Biochemist: How does the starting nanobody sit on its target, Mini-ribonuclease 3 from Listeria monocytogenes serovar 1/2a? Both chains are numbered sequentially.

Target: MAEVKEYKQLNGLALAYMGDAVYEKFIREYLLAAGKTKPNQLHKTATKFVSAKGQAVALKAMIAEGFLTEEEDRIAKRGRNAKSYTVPKNTDPGTYSMSTSFEAVLGYLYLAGEMERLQEWMEKALEIVEKGVETN

Starting nanobody: EVKLVESGGGLVQPGGSLRLSCAASGFKSSINVMGWYRQTPGKQRDLVADILAVDFTDYGDSVKGRFTISRDNTKNTVYLQMNSLKPEDTAVYYCARKEWGNYRMDPYWGQGTQVTVSS

Structural biologist: All structures and binding effects here are predictions, not measurements. The binder's I31, V33, W100, Y103 and M105 cover a helical surface around target F26, Y30 and A34. In CDR2, V54 meets target V133, while D50 and D58 form salt bridges with target K36 and K38.

Biochemist: Is binding lost with N102T in the binder's CDR3?

Structural biologist: Yes, predicted binding declines. N102 only grazes target Q119 and E123, and the threonine variant cannot be placed reliably, so the contacts offer little explanation. The starting design remains the current lead.

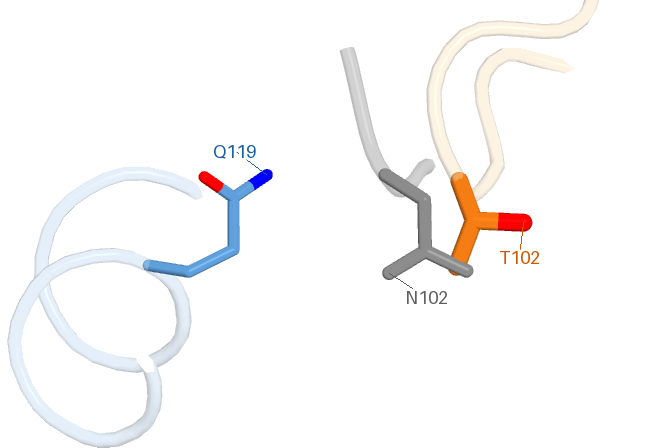
N102T near target Q119, with the old side chain gray, the new one orange and the target's residues blue. Dashes in these pictures mark polar contacts in a single prediction; the text follows the consensus of the predictions, so the two can differ.

Biochemist: How would you categorise A53N with M105R?

Structural biologist: Affinity-reducing, by prediction, so neither stays. In CDR2, A53 brushes target E130 and V133; in CDR3, M105 rests against target Y30, A33 and A34. No dependable pose emerges afterwards. Arginine may suit that nonpolar patch poorly, but either change could be responsible.

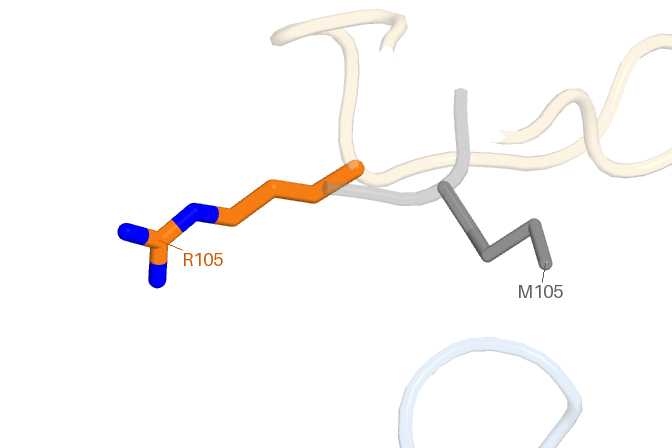
M105R, with the old binder laid onto the new pose and no target residue close enough to draw.

Biochemist: Is the variant with S30N, D55G and F56S going to bind worse?

Structural biologist: No, it is predicted to bind better, and becomes the current lead. In CDR1, N30 hydrogen-bonds to target E127, which serine only skims. S56 trades phenylalanine's packing against target Q41 and T45 for a snug hydrogen bond to T45. Position 55 has no lasting contact either way. The polar pairings may help, though credit cannot be divided.

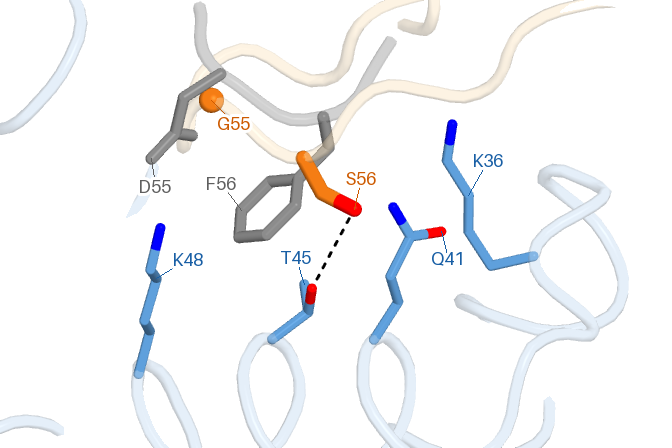
F56S and D55G with target K36, Q41, T45 and K48.

Biochemist: Rate N30G: helps, hurts, or neutral?

Structural biologist: Neutral in the model, so N30 stays. Glycine bonds to target E127 through its backbone, and binder S29 gains hydrogen bonds to target E127 and K131, plausibly compensating for the missing side chain.

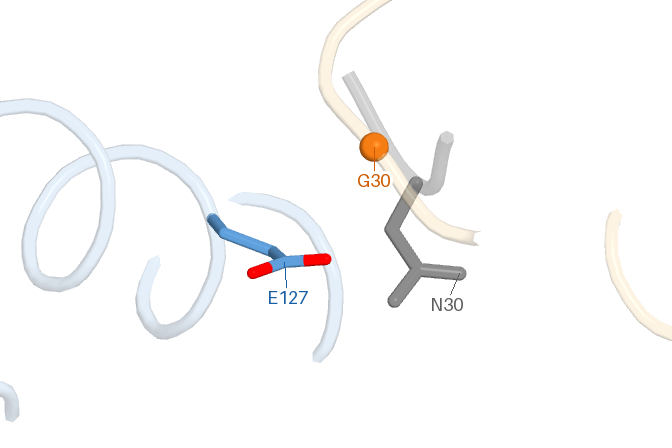
N30G beside target E127.

Biochemist: Is V54I likely to make the binder stickier?

Structural biologist: Yes, it is predicted to be slightly stickier, and carries forward. Valine contacts target K48, F49, E130 and V133. Isoleucine keeps only the K48 and F49 packing, while binder I31 picks up target E123. The extra nonpolar bulk may help, but the contacts don't clearly show why.

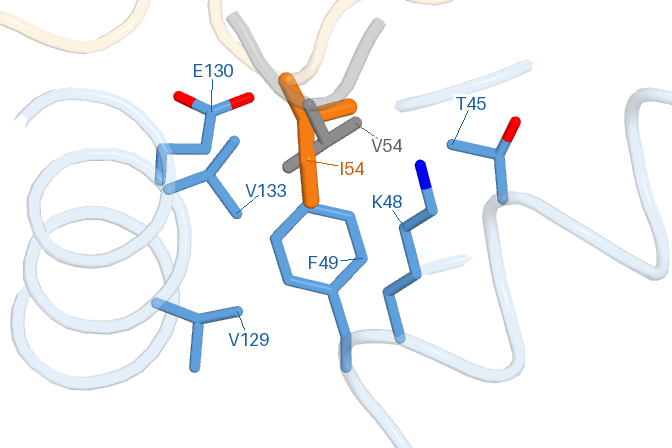
V54I among target K48, F49, V129, E130 and V133.

Biochemist: Is binding lost with A53G?

Structural biologist: No, a gain is predicted, making this the current lead. Alanine presses against target E130, whereas glycine hardly reaches it, and neighbouring binder I54 now meets target V129. Removing the methyl group may let CDR2 settle more comfortably against the helix.

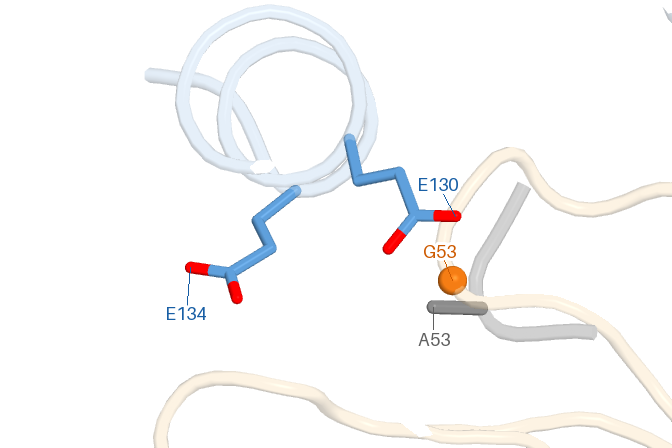
A53G near target E130 and E134.

Biochemist: Which category fits K28I with G101K?

Structural biologist: Slightly affinity-enhancing, as computed, and both are kept. Position 28 in CDR1 makes no persistent contact, and position 101 in CDR3 only brushes target E123, before and after. The contacts leave this gain unexplained.

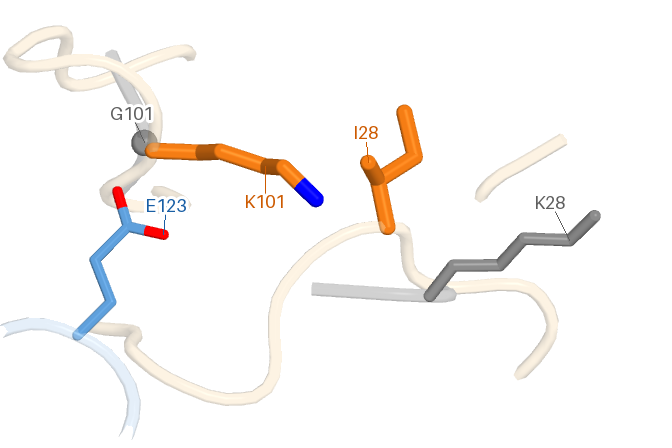
G101K and K28I, with target E123.

Biochemist: Is the S56D variant going to bind worse?

Structural biologist: No, about equally in the prediction, so S56 remains. Aspartate keeps the hydrogen bond to target T45, adds packing there and forms a salt bridge with target K48. The cost of stripping water from those charges may cancel the benefit.

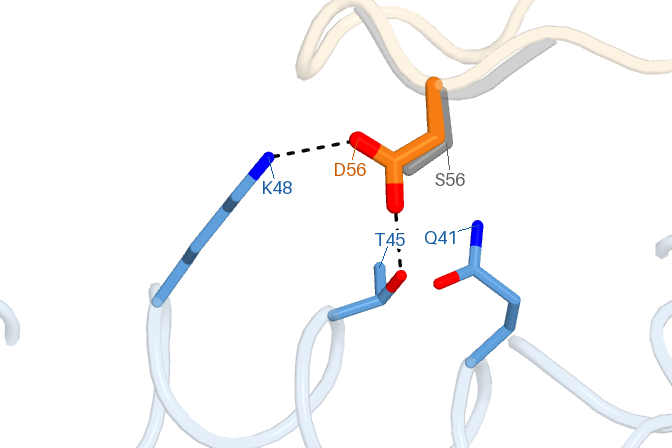
S56D with target Q41, T45 and K48.

Biochemist: Do I28T, G53R and P107D together help, hurt, or neither?

Structural biologist: They hurt predicted binding severely and are dropped. Binder positions 28 and 107 still lack stable contacts. Unlike glycine, R53 packs against target E130 and forms a salt bridge with target E134, but binder I31, I54 and W100 lose packing against target E123, V129 and E29, respectively. Arginine's bulk may disturb the fit, though the other changes could contribute.

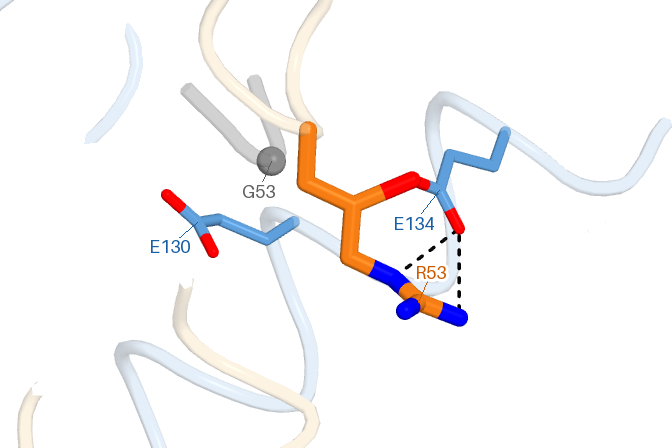
G53R beside target E130 and E134.

Biochemist: Is D50F with W100K likely to make the binder stickier?

Structural biologist: No, it is expected to be far less sticky, and the current lead stands. D50 pairs with target K36, while W100 lies across target F26, E29, Y30 and A33. The new design has no trustworthy pose. Losing either the charge pair or the broad aromatic surface could account for that.

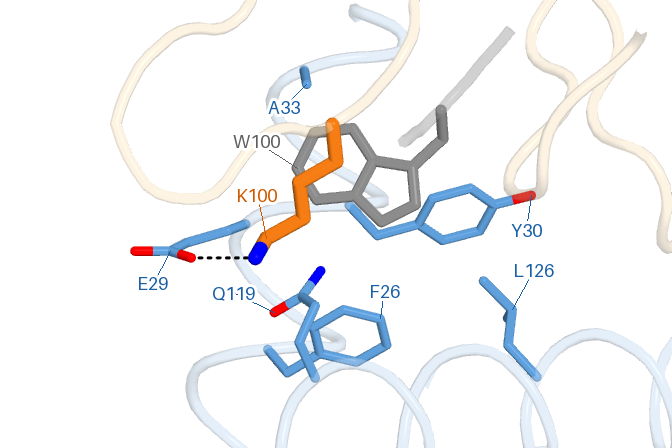
W100K with target F26, E29, Y30 and A33.

Biochemist: Is binding lost with I54V?

Structural biologist: Yes, modelled binding declines, so I54 stays. Isoleucine spans target K48, F49, V129, E130 and V133. Valine gains a backbone hydrogen bond to K48 but gives up V129 and V133, and binder W100 loses some packing. The longer side chain apparently fills this site better.

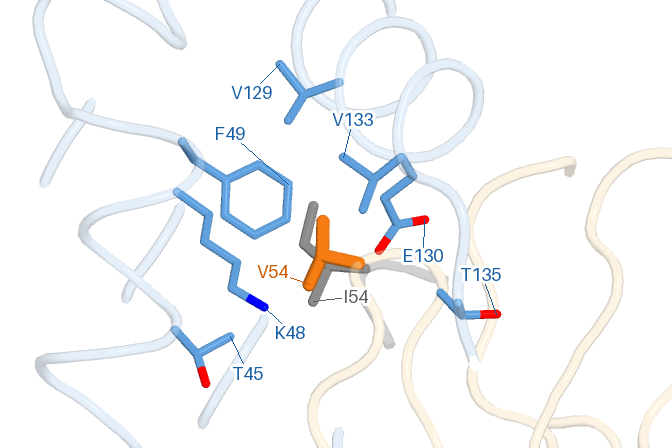
I54V among target K48, F49, V129, E130 and V133.

Biochemist: How would you categorise I31L?

Structural biologist: Affinity-neutral by prediction, and not adopted. I31 nestles against target Y30, E123, L126 and E127, whereas leucine merely grazes target E130. Binder N32 gains hydrogen bonds to target Y30 and E130, so CDR1 may compensate by rearranging.

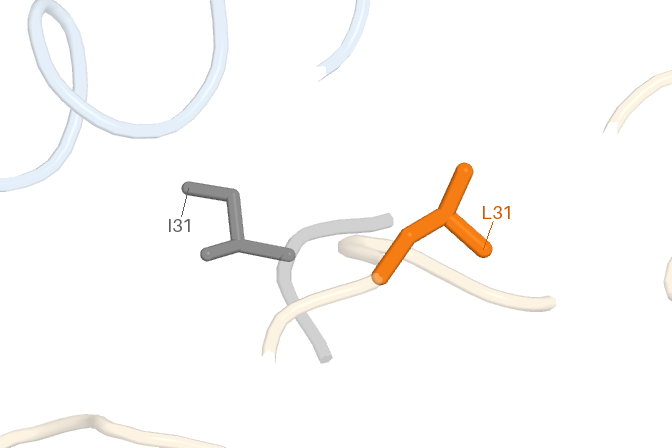
I31L, with the old binder laid onto the new pose and no target residue near enough to draw.

Biochemist: Is the variant with I54M and W100F going to bind worse?

Structural biologist: Yes, worse in the model, so neither is kept. M54 reaches target T45 but leaves target F49, V129 and V133. F100 retains target F26 and Y30, exchanging E29 and A33 for L126. Both replacements are hydrophobic, suggesting that shape matters too, but their effects cannot be separated.

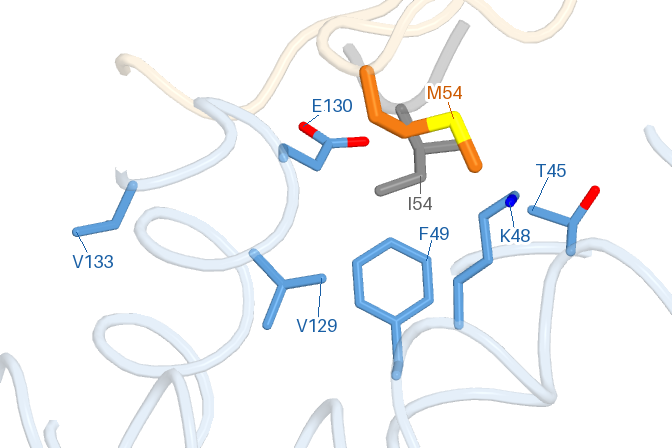
I54M with target T45, K48, F49, V129, E130 and V133.

Biochemist: Rate N30D with K101P: helps, hurts, or neutral?

Structural biologist: Hurts greatly, as predicted, and the current lead holds. N30 hydrogen-bonds to target E127 and K101 skims target E123, while the variant finds no convincing pose. Aspartate might repel the glutamate, and proline might distort CDR3 beside W100; neither cause is isolated.

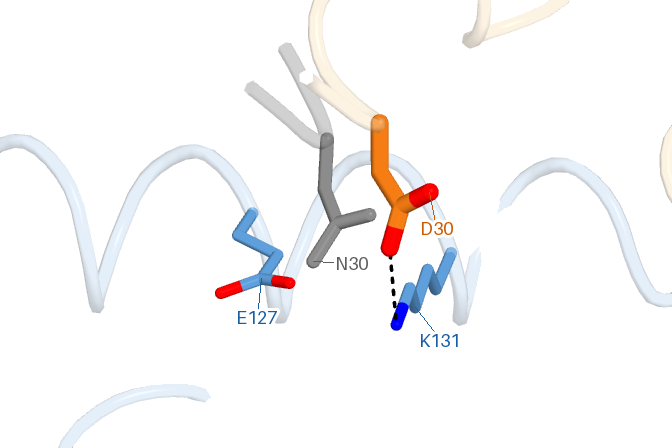
N30D near target E127 and K131.

Biochemist: Is M105V likely to make the binder stickier?

Structural biologist: No, it is computed to be far less sticky, so M105 stays. Methionine covers target Y30, A33 and A34, but valine reaches only A33, and binder N30 and N102 lose hydrogen bonds. A short, branched side chain seems unable to span this patch.

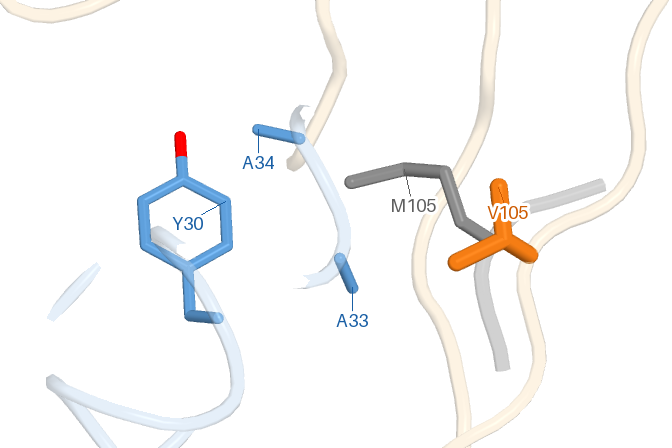
M105V with target Y30, A33 and A34.

Biochemist: Is binding lost with G53R alone?

Structural biologist: Yes, predicted binding declines, and G53 remains. Arginine again replaces glycine's faint contacts with packing and a salt bridge to target E134. However, binder I54 loses target V129, and binder S56 its hydrogen bond to target T45. A close fit appears to be worth more here than the charge pair.

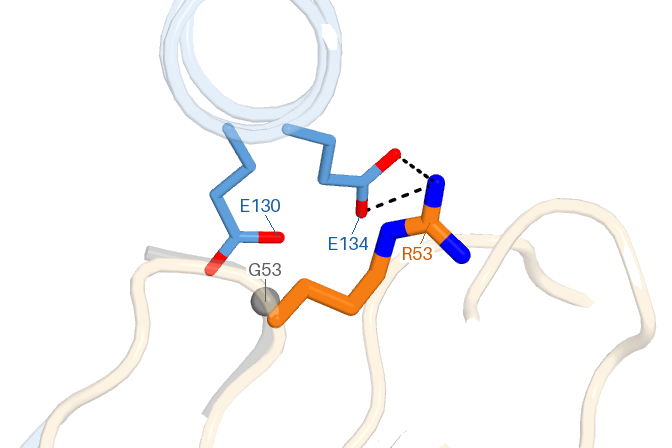
G53R with target E130 and E134.

Biochemist: Which category fits I54N?

Structural biologist: Strongly affinity-reducing in the prediction, so it is not kept. Asparagine still touches target F49 and V133 but loses K48, V129 and E130. Its polar amide is probably a poor match for this largely nonpolar site.

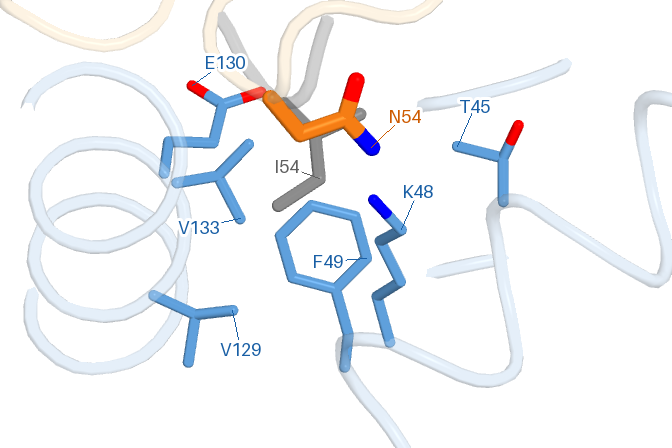
I54N among target K48, F49, V129, E130 and V133.

Biochemist: Which design comes out best overall?

Structural biologist: The one carrying K28I, S30N, A53G, V54I, D55G, F56S and G101K. It is predicted to bind far better than the start, with moderate confidence in its modelled interface.

Final nanobody: EVKLVESGGGLVQPGGSLRLSCAASGFISNINVMGWYRQTPGKQRDLVADILGIGSTDYGDSVKGRFTISRDNTKNTVYLQMNSLKPEDTAVYYCARKEWKNYRMDPYWGQGTQVTVSS

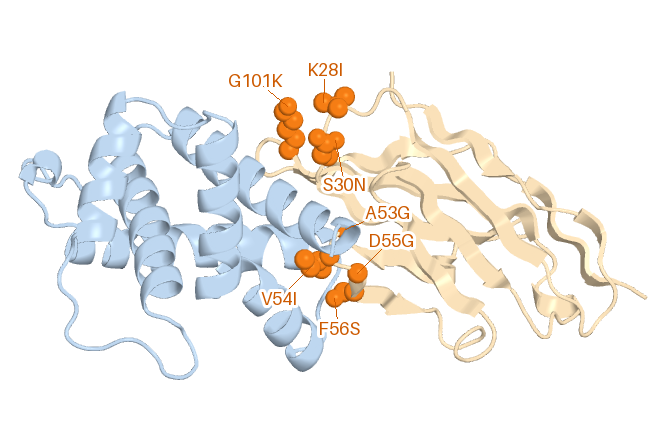
The whole final complex, with the target pale blue, the binder pale orange and side chains that differ from the start as orange spheres.

Biochemist: What does this target want from a binder?

Structural biologist: The predictions favor well-fitted nonpolar side chains: isoleucine at binder position 54 against target F49, V129 and V133, and a long methionine at 105 across target Y30, A33 and A34. Binder W100 supplies a broad aromatic face, though it is never changed alone.

Around these, they favor glycine at binder position 53 and accommodate small polar residues at 30 and 56, bonding to target E127 and T45. The binder's acidic D50 and D58 complement target K36 and K38, although their individual worth is unknown.

They argue against a polar amide at binder position 54, a short branched side chain at 105 and bulky arginine at 53. An added salt bridge does not guarantee better predicted binding, especially when neighbouring packing is lost.